The target is a HalX domain-containing protein from Halobacteria.

Target sequence: MLFDEVTDLIDDHSRDELESQLTELRDEQEELAAGYDVESLDEFREQLAEENFSAAELRERRNVIATWEAINTELGLVKHALQLYDDVVELSSPRTDSHSTLA

Starting antibody Fv, each chain numbered sequentially: VH: QVQLQQPGTELVKPGASVKLSCKASGYTFTDYDMHWVKQRPGQGLEWIGHIYPGSGDTNYNEKFKRMATLTVDKSSSTAYMQLSSLTSEDSAVYYCARISETAVSALDYWGQGTSVTVSS VL: EIQMTQTTSSLSASLGDRVTISCRASQDINELLNWYQQKPDGTVKLLIYYGDIPHSGVPSRFSGSGSGTDYSLTISNLEQEDIATYFCQQFRRTPWTFGGGTKLEIK

In silico complex, binder last:
Amino acid sequence: MLFDEVTDLIDDHSRDELESQLTELRDEQEELAAGYDVESLDEFREQLAEENFSAAELRERRNVIATWEAINTELGLVKHALQLYDDVVELSSPRTDSHSTLA
Amino acid sequence: QVQLQQPGTELVKPGASVKLSCKASGYTFTDYDMHWVKQRPGQGLEWIGHIYPGSGDTNYNEKFKRMATLTVDKSSSTAYMQLSSLTSEDSAVYYCARISETAVSALDYWGQGTSVTVSS
Amino acid sequence: EIQMTQTTSSLSASLGDRVTISCRASQDINELLNWYQQKPDGTVKLLIYYGDIPHSGVPSRFSGSGSGTDYSLTISNLEQEDIATYFCQQFRRTPWTFGGGTKLEIK
């Protein structure tokens, strides 16, 4: 399952495209952190547990958590794809059956 | 292939200025930020700042803003750093380095460094 | 500004060893960290970016890890060519800052 998702990313994208996706996801993550004046999702969760929020505010913040979790998950997949990229491409590279035909 | 060529050494008297060059080849010079980094003997690395050659826009570490000036010559694909009012504490190796082509904020190619010695 | 600390300034190891070089940030840098190798002749190369992603062409024996404020570079199966000084660098906030370096020697 996880391996399939990583190999699908590598099959569907170039290294440059994955690096661009990584940058975009990191930028979104940093925007969320800056927007809520926290350093991380864990800090955001801690603030939620410590402060008195209305029911409407709690619902909104849970939606932010869901969005932030989705970003973190995709970041993890893209990072794994980049870490494994050369190895997966090398294993997936077409080879001629006849290794000896090269002059 | 990407190359950044820097002169090996510069000897400078205290109080003088020096203009260090970094000639780029093997890529489109105007598309990538050029960064400058200082290394004192036996010390770590200090980021000085960068310039975007396409626009000439600069960003400096405040520590170096009063003594370093970054410029480019697009026609020769050369970045320059002028250091002014030099003291012995400015004796160091100065590197130019290019930003990664994938906008990953990493310095993927470095020049060999210019050793600046400030002495009377 | 964010301070980067490499507490080990010098490290000796034998060929074939596994070594780990540590880097600590003064605040959370969210894996926005690079590792560079400086050879004795002064040549500098990017090894690892975004905390743990190898730069293209870097041998698999180099790996990065860490999160938050604590990061490390691991070199497995140490080779003669790995004699160098290793620097971490954060890019979460300007000014970009480097660790003091860890010089690796083969014994």

All structures and outcomes reported here are computed predictions, not measurements.

## Variant 1

Light-chain S56M+R92N replaces a serine that grazes target R15 and an arginine that forms salt bridges with target E30 and E39. The variant ranks lower than the starting design, which remains the incumbent. No reliable pose emerges. Losing the positive charge between two glutamates is a plausible cause, though the swaps are not tested separately.

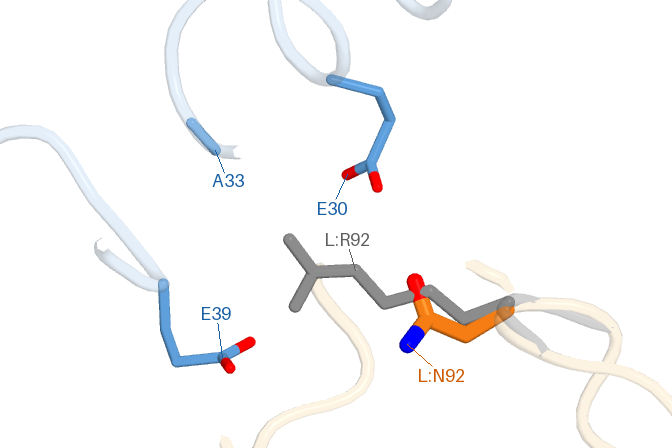
Light-chain R92N overlaid on the earlier pose near target E30, A33 and E39, with the old side chain gray, the new one orange and target residues blue. Only one of the repeated predictions is pictured each time, with dashes for its possible hydrogen bonds; only those that persist from model to model count as bonds in the text.

## Variant 2

In light-chain Y49D+R92H, the framework tyrosine being replaced packs against and hydrogen-bonds to target E19, while the arginine pairs with target E30 and E39. This pair ranks worse, and its placement is uncertain. Aspartate may repel E19, and a mostly neutral histidine would be a poor substitute in the salt bridges.

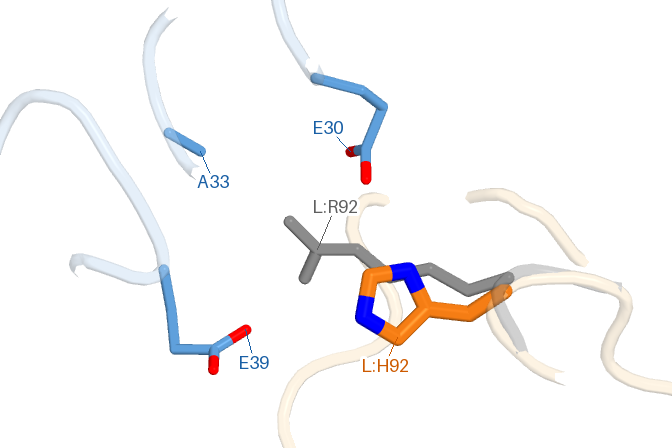
Light-chain R92H overlaid on the earlier pose near target E30, A33 and E39.

## Variant 3

Light-chain N30L+Y50W+S56E changes an asparagine hydrogen-bonded to target Q29 and E30, a tyrosine resting on target L22 and R26, and the serine beside target R15. The result ranks lower, without a dependable pose. Leucine cannot supply the amide's hydrogen bonds and tryptophan may crowd the tyrosine's site, but any of the swaps could contribute.

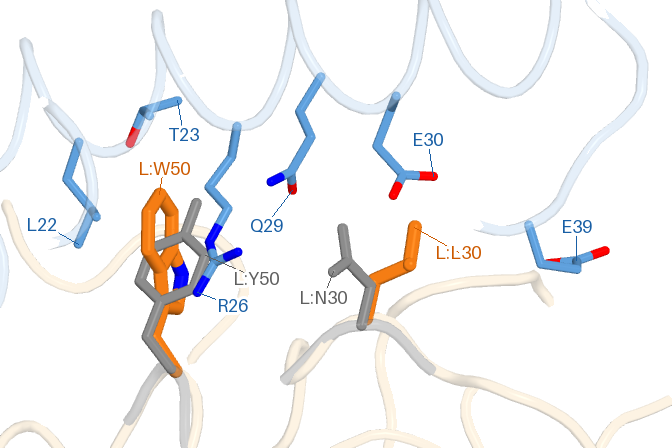
Light-chain N30L+Y50W overlaid on the earlier pose near target L22, R26, Q29 and E30.

## Variant 4

Light-chain E31D+D52N alters two acids that form salt bridges with target K79. The glutamate also pairs with target R26, and the aspartate hydrogen-bonds to target Q83. The variant ranks far higher and becomes the incumbent.

Light-chain D31 keeps only the K79 bridge, N52 packs against Q83, and light-chain Y50 gains packing with K79. Leaving a single short acid beside the lysine may reduce the crowding of negative charge, although neither swap can be credited alone.

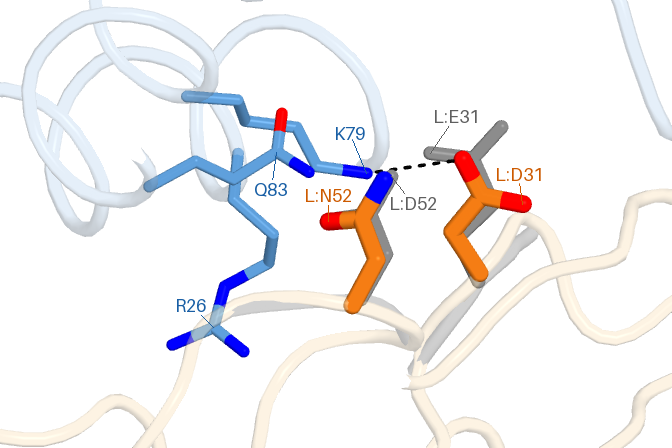
Light-chain E31D+D52N with target R26, K79 and Q83.

## Variant 5

Heavy-chain E101N, at a position without steady target contact, accompanies light-chain S56R, where serine skims target R15. Together they rank better and are carried forward. The arginine lies against R15 despite their like charges and forms a salt bridge with target D16. Both swaps make the binder more positive, which may suit this acidic target.

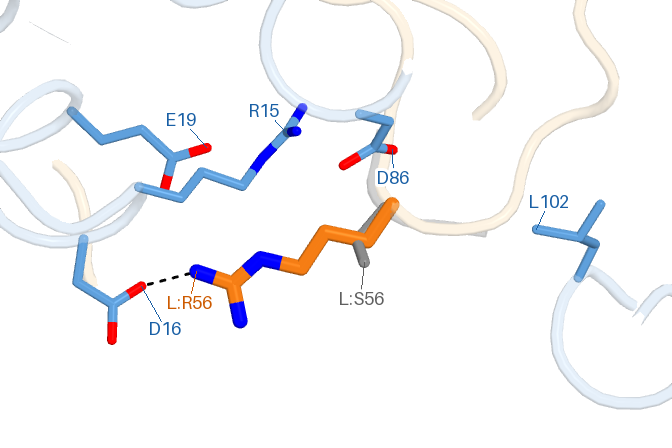
Light-chain S56R with target R15, D16, E19 and D86.

## Variant 6

Heavy-chain A103I is combined with light-chain G51S+F91W. Neither the alanine nor the glycine has a steady target contact, and the phenylalanine only brushes target R26. The combination ranks worse.

Isoleucine now packs against target E19, tryptophan rests on R26, and serine just reaches target K79, while heavy-chain V104 loses its packing with target L22. The added contacts do not explain the decline, though the extra bulk may displace the heavy-chain loop.

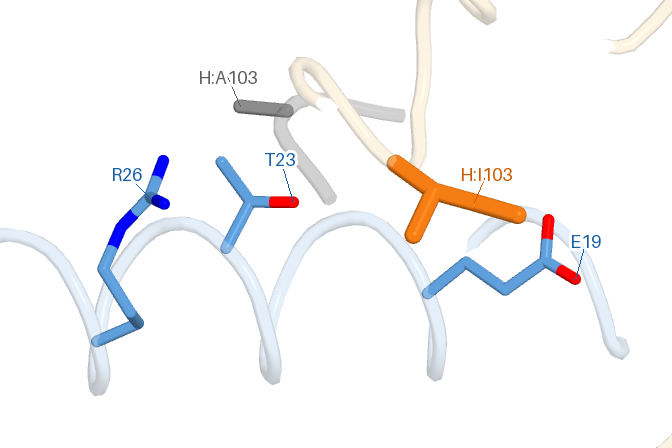
Heavy-chain A103I with target E19, T23 and R26.

## Variant 7

Light-chain N30D+R56S replaces the amide bonded to target Q29 and E30 and the arginine paired with target D16. It ranks far lower than the incumbent. Aspartate turns to a salt bridge with target R26, and serine touches target R15 but offers D16 no partner. Both the lost interactions and an acid placed near E30 could be costly.

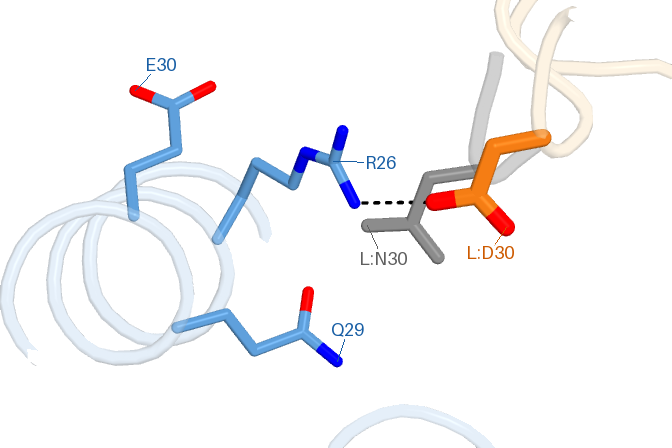
Light-chain N30D with target R26, Q29 and E30.

## Variant 8

Light-chain I53R+R56E exchanges an isoleucine nestled against target K79 and L82 and reverses the charge facing target D16. This variant ranks far worse. The binder adopts a different pose, in which R53 meets target E28 and E31 and light-chain E56 has no steady partner. Arginine probably fits poorly in the original nonpolar site beside a lysine, and glutamate may be repelled by D16.

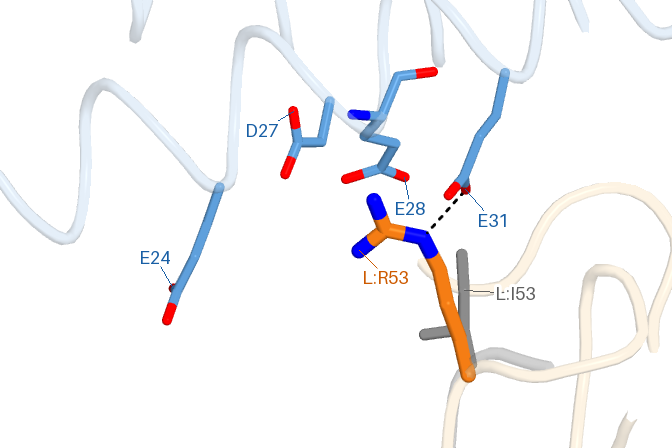
Light-chain I53R near target E24, D27, E28 and E31, with the old binder overlaid on the new pose.

## Variant 9

Heavy-chain T102N joins light-chain N30D+H55Q. The threonine packs against target E19, the asparagine bonds to target Q29 and E30, and the histidine lightly touches target R15. The set ranks lower.

Heavy-chain N102 adds hydrogen bonds to target S20 and T23, and light-chain Q55 changes little. Light-chain D30 again pairs with target R26, while light-chain R92 and R93 lose their bridges to E30. An acid at position 30 may therefore disturb the network around that glutamate.

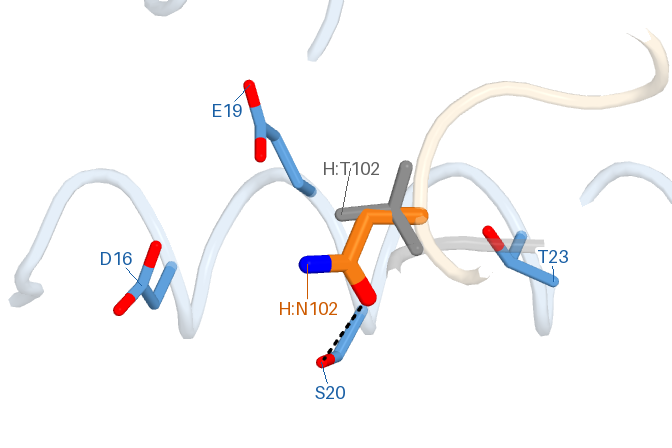
Heavy-chain T102N with target D16, E19, S20 and T23.

## Variant 10

Light-chain L32I+I53L trades two side chains for their isomers: the leucine lying on target R26 and the isoleucine against target K79 and L82. The variant ranks far lower and cannot be placed with confidence. Since size and hydrophobicity hardly change, branching probably matters at one or both sites.

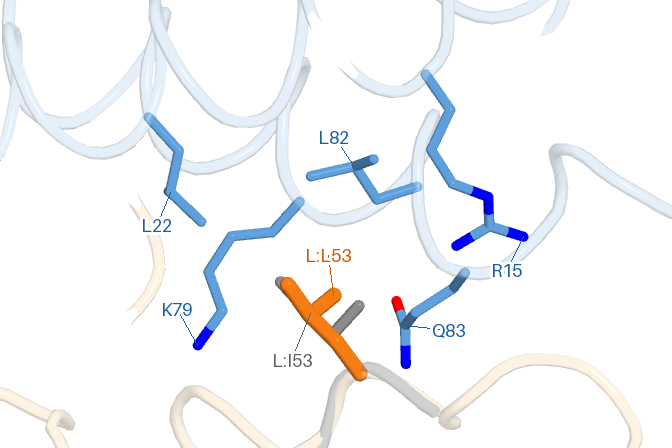
Light-chain I53L with target L22, K79, L82 and Q83.

## Variant 11

Heavy-chain A103I+A106G and light-chain G51S all replace residues that lack steady target contact. Ranking higher, this variant takes over as the incumbent.

Light-chain S51 hydrogen-bonds to target K79, and neighboring N52 gains a backbone hydrogen bond with target Q83. Neither new heavy-chain residue steadily touches the target, so any effect of theirs is probably indirect, perhaps through loop shape. Two of these swaps also occur in variant 6, which suggests that the accompanying swap matters.

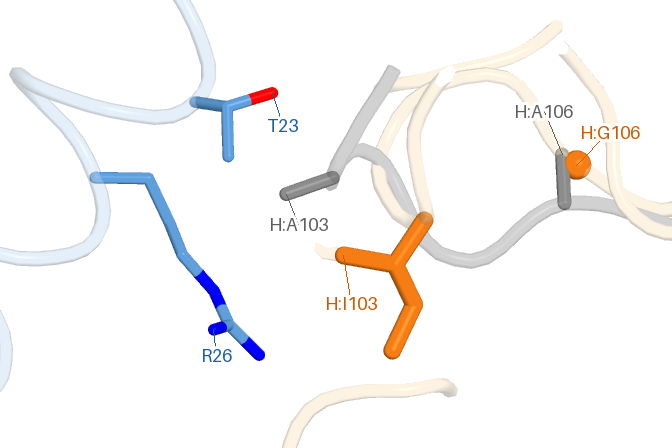
Heavy-chain A103I+A106G with target T23 and R26.

## Variant 12

Light-chain Y50F+R92K alters the tyrosine lying across target L22, R26 and K79 and the arginine bridging target E30 and E39. These conservative swaps rank far worse.

Phenylalanine keeps the packing and adds target L75. Lysine keeps both salt bridges but loses the packing against E30 and the hydrogen bond to the E39 backbone, and light-chain N30 loses its bond to E30. Charge alone may not replace arginine's broad hydrogen-bonding group, although the missing tyrosine hydroxyl could also matter.

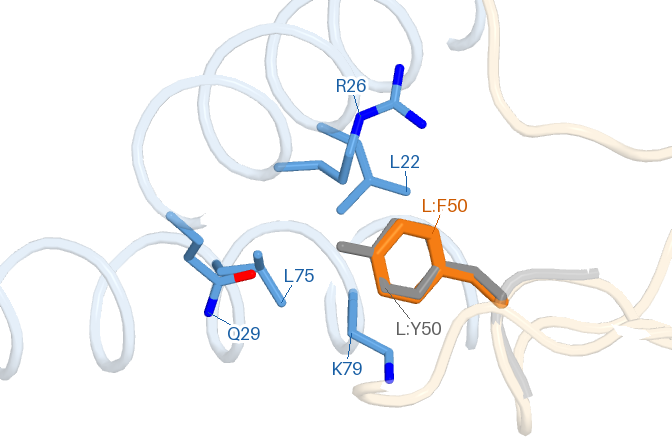
Light-chain Y50F with target L22, R26, L75 and K79.

## Variant 13

Light-chain Y49L+F91I removes two aromatic side chains, the first hydrogen-bonded to target E19 and the second grazing target R26. The design ranks far lower, with no trustworthy pose. Leucine cannot make the hydrogen bond, and both positions typically lie near the junction of the antibody chains, where the rings may support the binding loops.

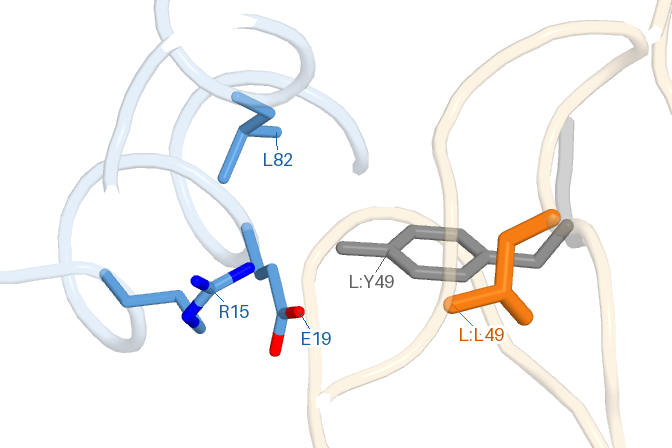
Light-chain Y49L overlaid on the earlier pose near target R15, E19 and L82.

## Variant 14

Light-chain D28Y+F91W enlarges two residues in marginal contact, the aspartate with target E39 and S40 and the phenylalanine with target R26. The pair ranks better and is retained.

Tyrosine now packs against E39 and S40, and tryptophan against R26. Fuller contact and the removal of an acid near E39 are plausible benefits. F91W also appears in the lower-ranking variant 6, so the gain may come from D28Y, or the tryptophan may need room provided by heavy-chain G106.

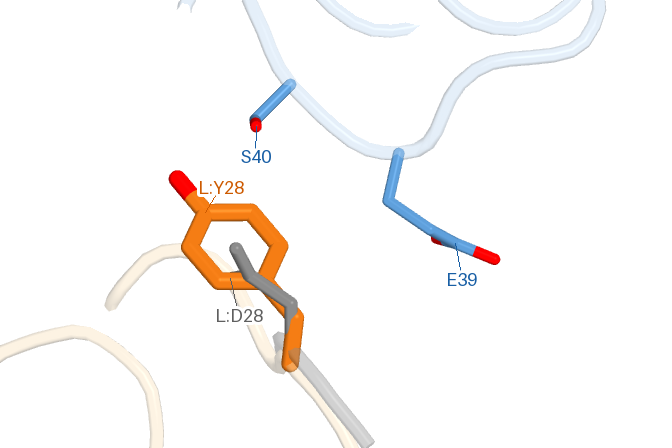
Light-chain D28Y with target E39 and S40.

## Variant 15

Light-chain L32D+Y49K puts charges in place of the leucine on target R26 and the tyrosine on target E19. The variant ranks worse than the incumbent. Both complementary salt bridges form, D32 with R26 and K49 with E19, but the original packing disappears. The new ion pairs may not repay that loss and the cost of stripping water from their charges.

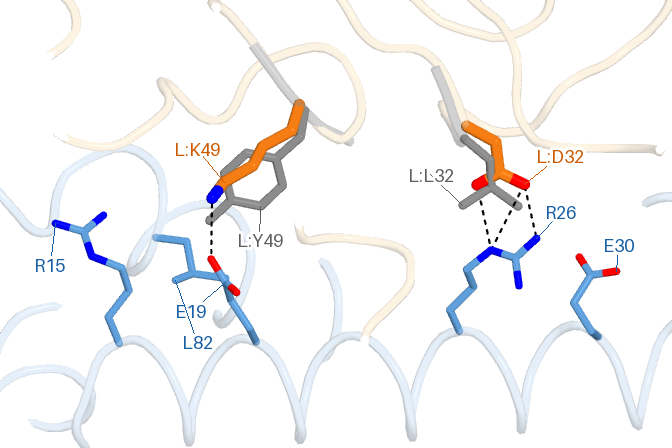
Light-chain L32D+Y49K with target R15, E19, R26 and E30.

## Variant 16

Light-chain Y50F+I53Y changes the tyrosine spanning target L22, R26 and K79 and the isoleucine touching target K79 and L82. It ranks far lower, and the pose is unresolved. A bulky ring may not fit at position 53. Y50F is shared with variant 12, so loss of the hydroxyl also remains a suspect.

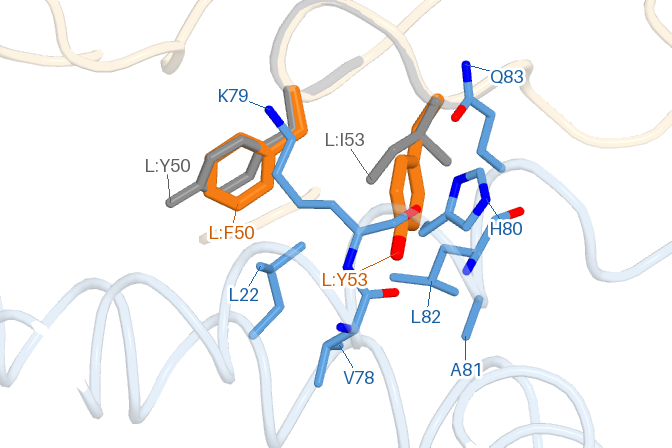
Light-chain Y50F+I53Y overlaid on the earlier pose near target L22, K79, L82 and Q83.

## Variant 17

Light-chain D31L+R56K+R93K replaces the acid paired with target K79, the arginine near target R15, and the arginine bridging target E30 and E39. This combination ranks far worse and yields no reliable pose. Leucine cannot form the K79 salt bridge, a likely cost, and the lysines may lack the reach of the arginines.

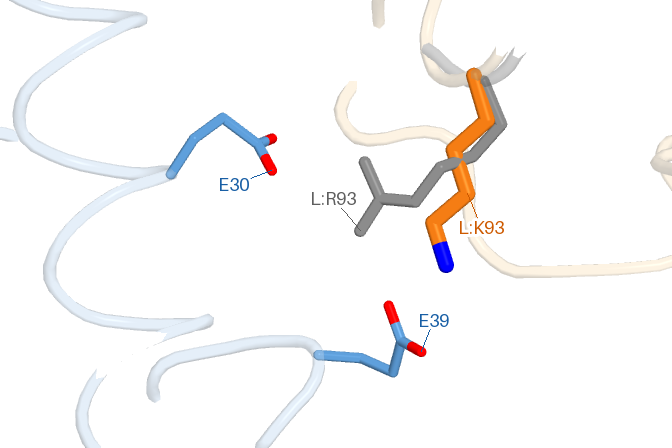
Light-chain R93K overlaid on the earlier pose near target E30 and E39.

## Final design

The best design is variant 14, which ranks far higher than the start and has a confidently predicted interface. It carries heavy-chain E101N+A103I+A106G and light-chain D28Y+E31D+G51S+D52N+S56R+F91W.

Final sequence: VH: QVQLQQPGTELVKPGASVKLSCKASGYTFTDYDMHWVKQRPGQGLEWIGHIYPGSGDTNYNEKFKRMATLTVDKSSSTAYMQLSSLTSEDSAVYYCARISNTIVSGLDYWGQGTSVTVSS VL: EIQMTQTTSSLSASLGDRVTISCRASQYINDLLNWYQQKPDGTVKLLIYYSNIPHRGVPSRFSGSGSGTDYSLTISNLEQEDIATYFCQQWRRTPWTFGGGTKLEIK

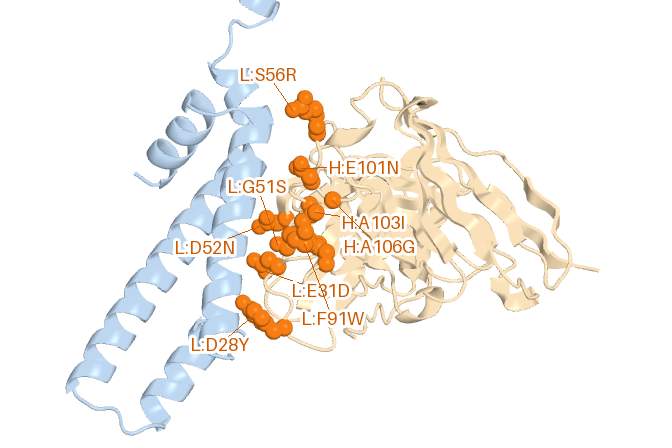
The final complex, with the target pale blue, the binder pale orange and side chains that differ from the start shown as orange spheres.

## What the predictions favor

The light chain carries most of the modelled interface, with heavy-chain T102 and V104 adding packing around target E19 and T23. Because swaps always come in groups, preferences at single positions are inferences.

Around target Q29, E30 and E39, the predictions favor arginines at light-chain 92 and 93, a neutral amide at 30 and tyrosine at 28. Target K79 and Q83 suit one short acid with neutral polar neighbors, supplied by light-chain D31, S51 and N52. Target L22, L82 and the stems of R26 and K79 favor close packing from light-chain L32, Y50, I53 and W91. Light-chain Y49 suits target E19, and arginine appears preferable at light-chain 56, although its bridge to target D16 is absent from the final model.

On the light chain, the predictions argue against an acid at 30, charges in place of the packing residues at 32, 49 and 53, and loss of the rings at 49 and 91. They also discourage seemingly mild changes to the main contacts, since variants that exchange arginine for lysine, tyrosine for phenylalanine, or leucine and isoleucine for each other all rank far lower.